Q: The target is a 4Fe-4S ferredoxin-type domain-containing protein from an Anaerolineae bacterium.

Its sequence is: MAKRRGLVVNLERCTGCFACEVACKQEHNLPEGEKWIHVETLGPYEVNGELAMDFVPLATDKCDFCKSRVAAGREPFCVETCPTQALALHDEEQILCLLRTGPRIQICKMGD

The starting nanobody is: EVQLVESGGGLVQAGGSLRLSCVASGIISDYTFLAWYRQPPGNERDWVATIYRNRLFYADSVKGRFTVSRDNAKNTLYLQMNSLEPEDTATYYCWDEGYNIWGQGTLVTVSS

The two are predicted to dock like this:
């Protein structure tokens, strides 16, 4: 039984470095101005009297989860290049674990 | 690169105790998301316990009986299992979320 997989970011580890955008552009030879993943900056907002910001990689409809790399046994390039391991491709059971147990996460894109 | 190795499994009578270890070949820190899963014979893997930063979470079936802990200096995750029941029989795996890797597993058999 095939399980759905999703690209997930741990917001507590993402630094907003944009490496994922660059990797995706390189992997797919994207033209200038086209992004299949882009980093949104959220905030600033107040948390306990201090200013905070979040950085959230979000995938567009064109993201194919790097299916050619994955078929060759490799991780999506945005995942492989992430220096803090904030991005990962997880199945539904792993995503449920994350949702019930811990880090602030965002689902960047769910697959079918 | 990064590898996880579980140990400490074995055969134990119902009501007994075991302590499992998972040694990581890489550096672990408070930001490393580590979890224990188990796979009963003929079944899918089920989440057991998670440690992330200073937060600990347990599946309802093991609350009060199992304790997860971590020693960052030794790159080791632990699972102390007390009051074991035959239903706890499974292969126990550790999982590192960021690298999305699993250990080889350690078998725990609880006899009645």
């Amino acid at each position: 039984m095939a399980k759905r997989r999703g690209l997930v970011v741990n917001l507590e580890r993402c630094t907003g470095c944009f490496a994922c955008e660059v990797a995706c552009k390189q992997e797919h030879n994207l033209p200038e101005g086209e992004k299949w993943i882009h980093v949104e900056t959220l905030g600033p907002y107040e948390v306990n009297g201090e200013l905070a910001m979040d950085f959230v990689p979000l995938a567009t409809d064109k993201c194919d989860f790097c299916k050619s790399r994955v078929a060759a046994g490799r991780e999506p390039f945005c995942v492989e290049t992430c220096p803090t391991q904030a991005l990962a491709l997880h199945d539904e059971e792993q995503i449920l674990c994350l949702l019930r147990t811990g880090p602030r996460i965002q689902i960047c894109k769910m697959g079918d | 690169e990064v590898q996880l190795v579980e140990s400490g499994g074995g055969l134990v009578q119902a009501g007994g105790s075991l302590r499992l270890s998972c040694v990581a070949s890489g550096i672990i820190s408070d930001y490393t998301f580590l979890a224990w899963y188990r796979q009963p014979p003929g079944n899918e893997r089920d989440w057991v316990a998670t440690i992330y930063r200073n937060r600990l979470f347990y599946a309802d079936s093991v609350k009060g009986r199992f304790t997860v802990s971590r020693d960052n200096a030794k790159n080791t995750l632990y699972l102390q299992m007390n009051s074991l029941e035959p239903e706890d029989t499974a292969t126990y795996y550790c999982w590192d979320e960021g690298y999305n890797i699993w250990g080889q597993g350690t078998l725990v058999t609880v006899s009645s």

A: All structures and outcomes discussed here are computed predictions, not laboratory measurements.

Q: What does F33→L/R55→Y/F57→L do to the nanobody in the first trial?

A: Predicted affinity falls sharply. In the starting binder, F33 of CDR1 rests against target C97, L98 and P103, while in CDR2, F57 meets target T101 and R55 grazes G102 and P103. The variant has no reliable placement, and no single substitution can be blamed.

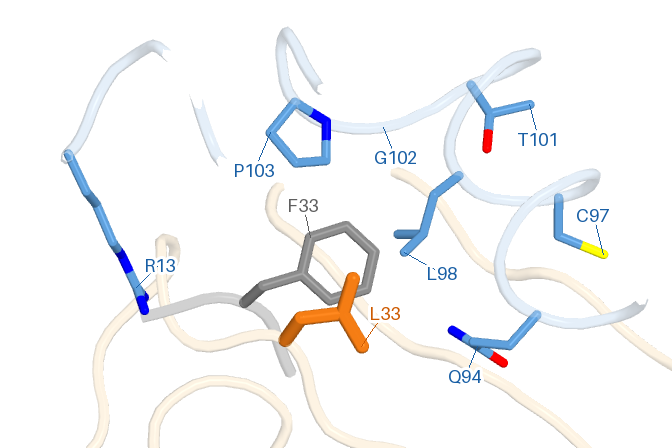
Binder F33→L is shown near target C97, L98 and P103, with the old side chain gray, the new one orange and target residues blue. In every panel, a dashed line is a polar contact in that particular model; the text counts only contacts that most of the models share.

Q: And F33→N/N100→D?

A: It ranks far worse, with no dependable pose. N100 in CDR3 originally lies against target H90 and hydrogen-bonds to Q94 and the L89 backbone. Aspartate lacks asparagine's side-chain donor, and position 33 turns polar beside a hydrophobic patch, so either could contribute.

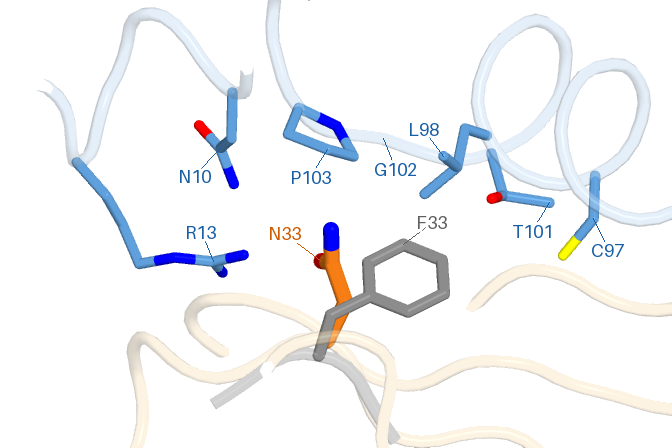
Binder F33→N is overlaid near target C97, L98 and P103.

Q: How does Y99→K/N100→Y fare?

A: It underperforms badly in silico. These CDR3 substitutions remove the ring that meets target Q85 and the small amide bonding to target L89 and Q94. Where the replacements sit is uncertain.

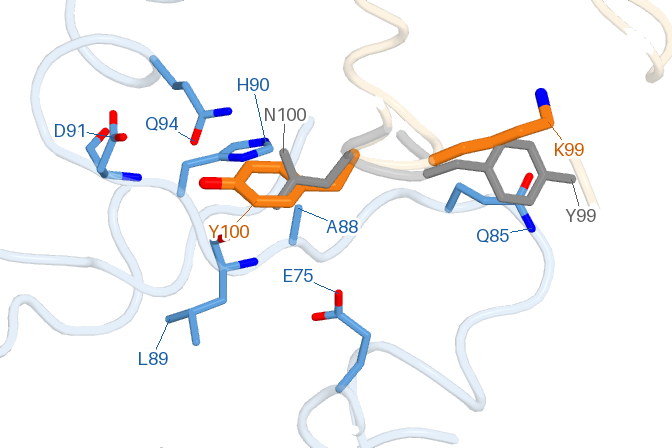
Binder Y99→K/N100→Y is overlaid near target Q85, L89, H90 and Q94.

Q: What about S29→D/L56→I/E97→K?

A: The set is predicted to be very damaging. Binder S29 and L56 have no lasting target contact, but E97 in CDR3 forms a salt bridge with target R13, hydrogen-bonds to H90 and touches L98. Lysine plausibly repels R13, though there is no trustworthy pose to confirm it.

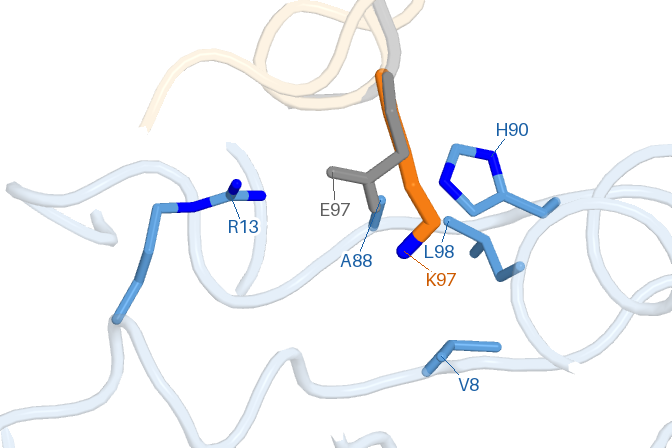
Binder E97→K is overlaid near target R13, H90 and L98.

Q: What happens with Y52→P/N100→R?

A: Predicted affinity falls steeply, and the binding mode is unresolved. Y52 in CDR2 hydrogen-bonds to target E12 and leans on P103. Proline has neither its hydroxyl nor its reach, and arginine may be too long to replace N100 beside target H90.

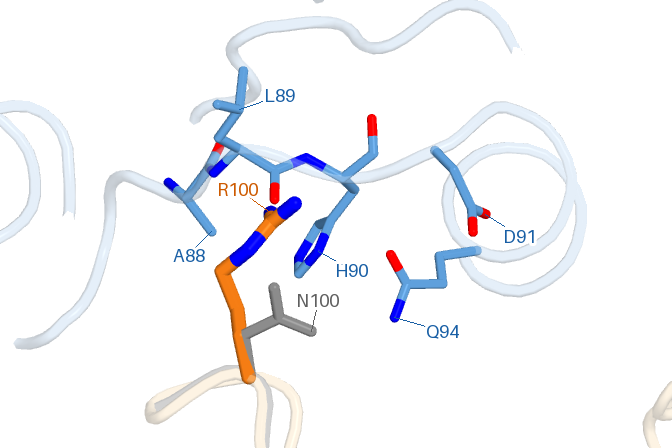
Binder N100→R is overlaid near target L89, H90 and Q94.

Q: And Y31→L alone?

A: It ranks worse. This CDR1 residue bonds to target R13 through its backbone, which leucine also has, so that contact explains neither the decline nor the uncertain pose.

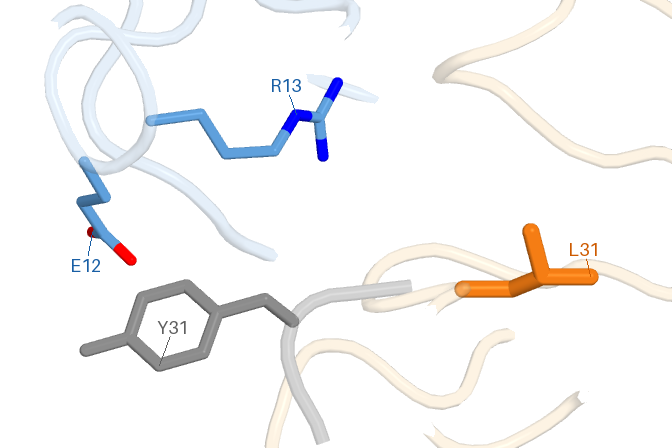
Binder Y31→L is overlaid near target E12 and R13.

Q: How does F33→H/E97→K compare?

A: It ranks far worse and cannot be placed confidently. Binder position 97 again reverses its charge opposite target R13, while histidine offers the patch around target L98 a more polar ring. Both are plausible costs.

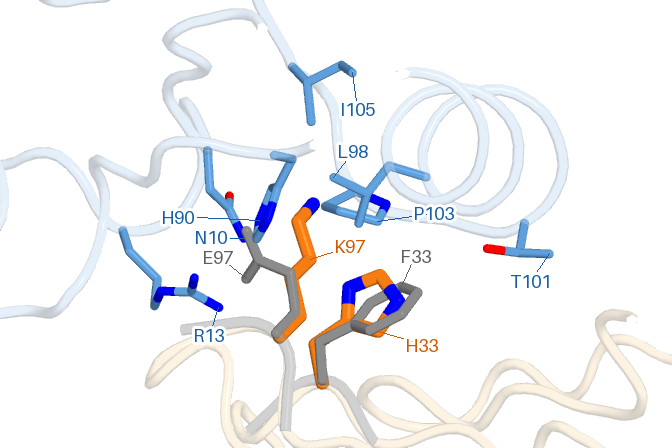
Binder F33→H/E97→K is overlaid near target R13, H90 and L98.

Q: What comes of W95→S/E97→M/Y99→Q?

A: Predicted affinity falls a long way. CDR3 gives up the tryptophan lying against target H90 and Q94, the charge pairing with R13 and the ring beside Q85. No credible new contacts can be assigned.

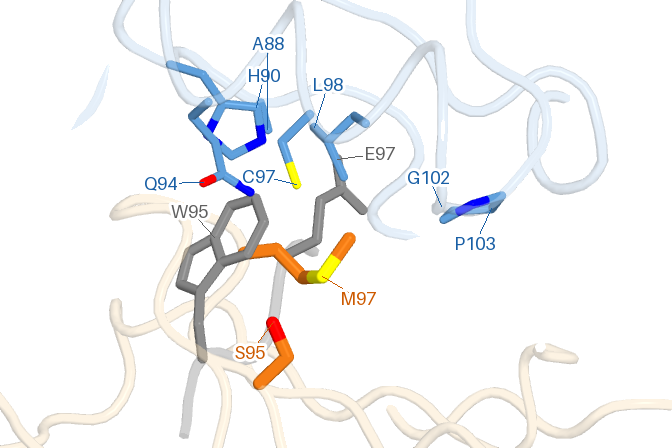
Binder W95→S/E97→M is shown with target H90, Q94 and L98.

Q: And F33→Y/Y52→K/Y99→N?

A: This trial strongly underperforms in silico, leaving the pose unsettled. The binder adds a hydroxyl near target L98 and loses the rings meeting target E12, P103 and Q85. Any attraction between lysine and E12 appears insufficient to compensate.

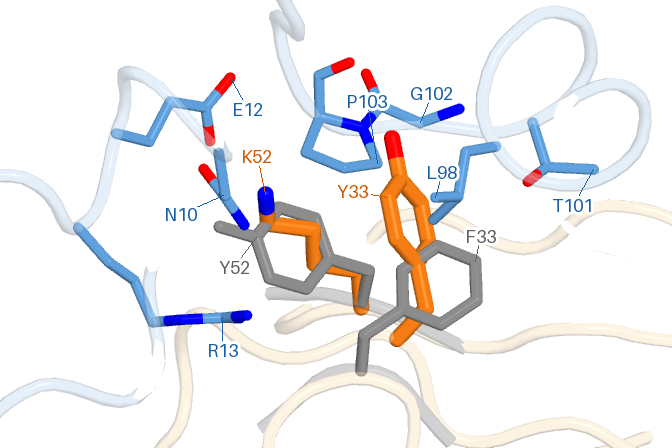
Binder F33→Y/Y52→K is overlaid near target E12, L98 and P103.

Q: What does F33→M do by itself?

A: It is predicted to be highly damaging, and the starting design remains the incumbent. Methionine is hydrophobic but flexible, and may fit target C97, L98 and P103 less well in this design. Without a reliable pose, that is only an inference.

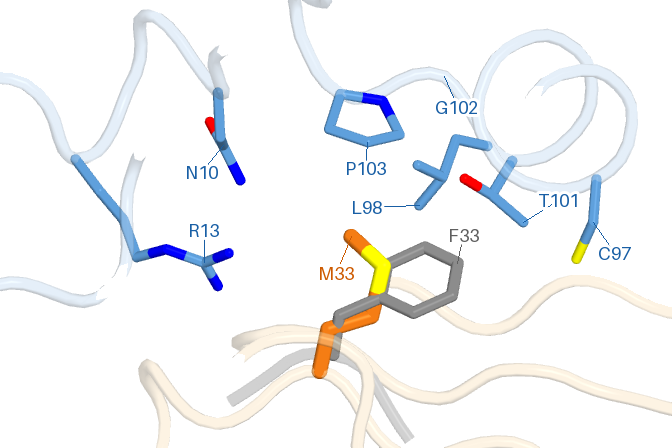
Binder F33→M is shown with target C97, L98 and P103.

Q: How about T50→S/F57→P/G98→P?

A: Predicted affinity rises, and this becomes the incumbent. In CDR2, P57 keeps phenylalanine's contact with target T101, while S50 only brushes C97 and T101, loosening threonine's hold on the latter. In CDR3, P98 settles against target R13, which glycine merely skims.

Binder R55 also gains contact with target T101, while framework W47 loses its own and E44 loses a salt bridge to target K3. Smaller CDR2 side chains or stiffer loops may help, but their effects cannot be separated here.

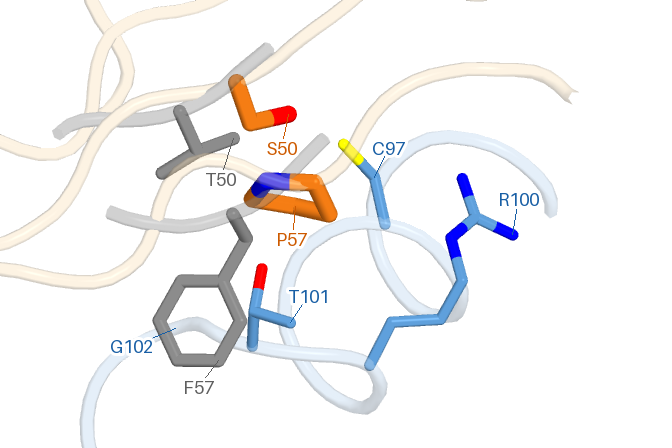
Binder T50→S/F57→P is shown with target C97, R100 and T101.

Q: From there, what does Y31→F/P98→G give?

A: It outperforms the incumbent in silico and replaces it. F31 keeps the backbone bond to target R13, while the restored glycine gives up proline's packing there. Binder S50 now nestles against target T101 and hydrogen-bonds to it, although F33 and Y52 lose touch with target G102 and N100 loses a hydrogen bond to target H90. P98 thus looks dispensable, but neither substitution can be credited alone.

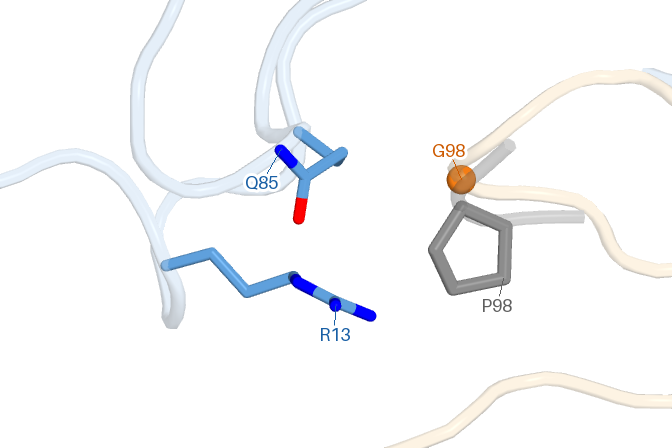
Binder P98→G is shown with target R13 and Q85.

Q: What about F33→L on its own?

A: It is predicted to be tolerated, ranking about level, so the incumbent keeps F33. Leucine retains target L98, T101 and P103 but loses C97, while binder P57 gains target R100. An aromatic ring therefore seems unnecessary here. The first trial's fall may reflect its other substitutions or its different background.

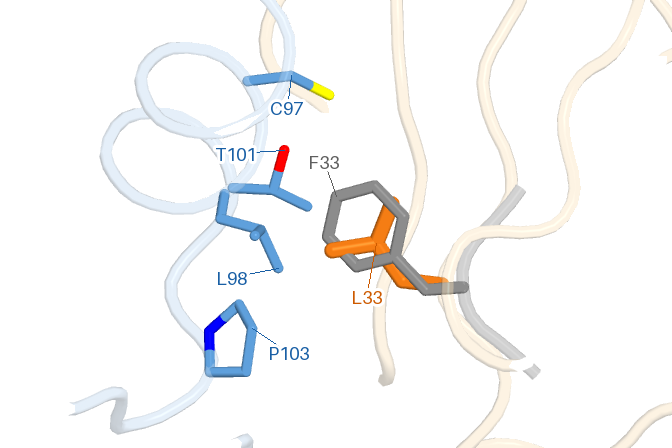
Binder F33→L is shown with target C97, L98, T101 and P103.

Q: And F31→Y/R55→M?

A: That pair ranks worse. The backbone bond to target R13 persists, and M55 still touches target T101 and G102, but arginine's hydrogen bond to the G102 backbone disappears. That loss may matter, as may the return of tyrosine.

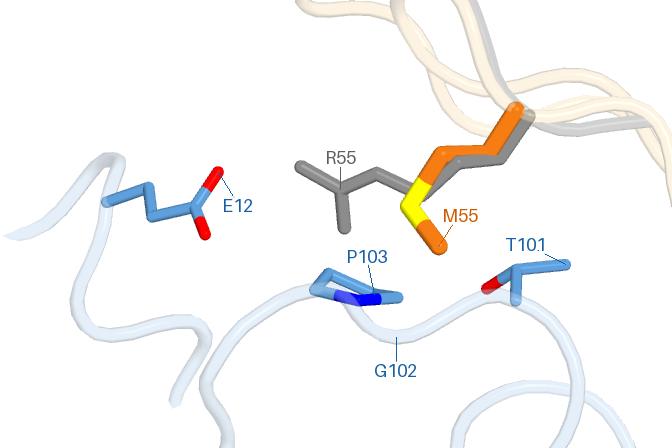
Binder R55→M is shown with target T101 and G102.

Q: How does F31→L fare?

A: It is predicted to be advantageous and joins the incumbent. Both residues make the same backbone bond to target R13, so the contacts leave the gain unexplained. Leucine ranks worse than tyrosine in the starting design, which suggests its value depends on the surrounding sequence.

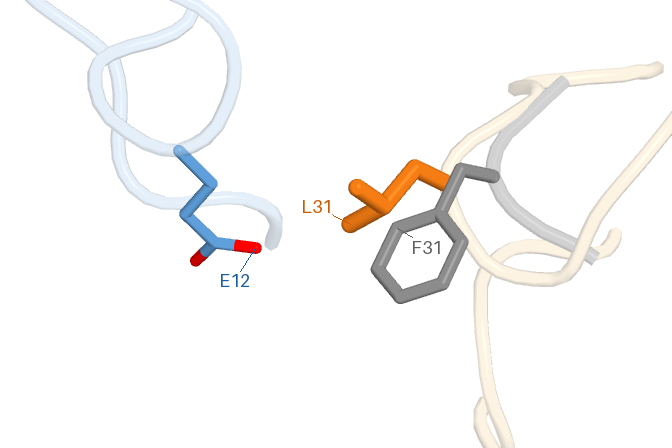
Binder F31→L is shown with target E12.

Q: What follows from L31→V/F33→I/S50→L?

A: Predicted affinity falls heavily. V31 preserves the backbone bond, but I33 holds only target L98, losing C97, T101 and P103. L50 spreads across target C97, L98 and T101 without serine's hydrogen bond. Neighbors shift too: binder Y52 trades target P103 for T101, P57 trades T101 for R100, and W95 trades C97 for L98. Branching at 33 and bulk at 50 may distort the fit.

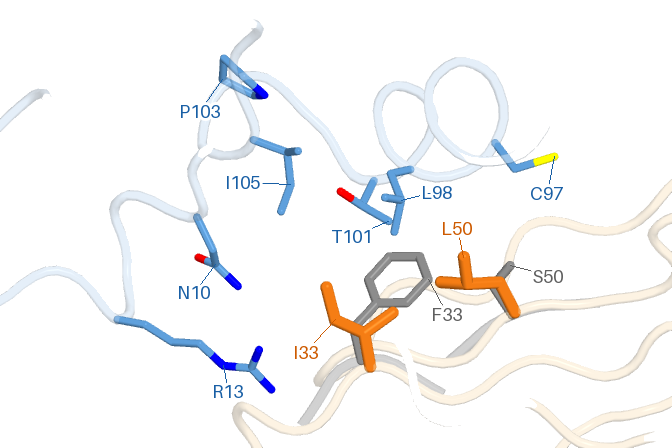
Binder F33→I/S50→L is shown with target C97, L98, T101 and P103.

Q: And F33→Y/P57→M/E97→Y?

A: It ranks far worse, with no convincing pose. The binder loses its charged partner for target R13 and puts larger side chains near target L98 and T101, where crowding is possible.

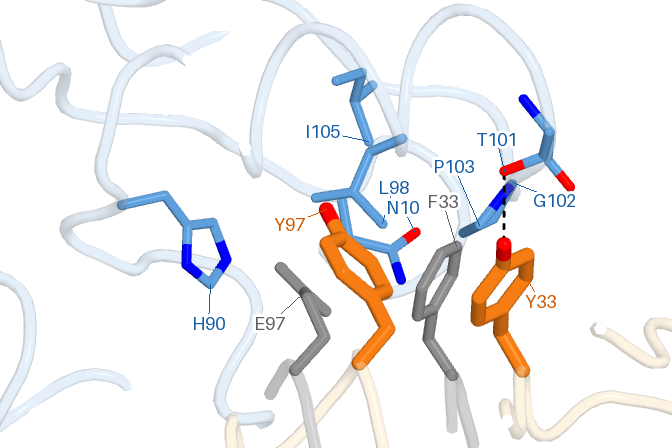
Binder F33→Y/E97→Y is shown with target H90, L98 and T101.

Q: Which design ranks best overall?

A: The incumbent carrying Y31→L/T50→S/F57→P ranks far better than the start and has a confidently predicted interface.

Its sequence is: EVQLVESGGGLVQAGGSLRLSCVASGIISDLTFLAWYRQPPGNERDWVASIYRNRLPYADSVKGRFTVSRDNAKNTLYLQMNSLEPEDTATYYCWDEGYNIWGQGTLVTVSS

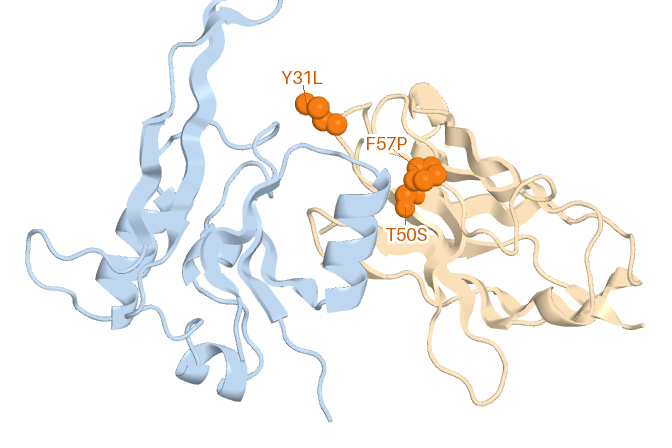
The final complex shows the target in pale blue and the binder in pale orange, with side chains differing from the start as orange spheres.

Q: What does this target want from a binder?

A: The predictions favor hydrophobic cover for the target helix bearing C97, L98 and T101, supplied by binder F33, Y37, W47 and W95. Leucine is tolerated at 33 in a later background. Beside target T101, they favor a small hydrogen-bonding serine at 50 together with proline at 57, with R55 retained.

Polar contacts surround that patch. Binder E97 pairs with target R13 and H90, Y52 and R53 with target E12, Y99 with target Q85, and N100 with target L89 and Q94. Binder position 31 bonds through its backbone, with leucine preferred in the improved design.

The predictions disfavor methionine at 33 in the starting design, along with combinations that make 33 polar, enlarge 50, remove the acid at 97 or replace Y52, Y99 or N100. Those combinations alter several residues at once, so each individual warning is tentative.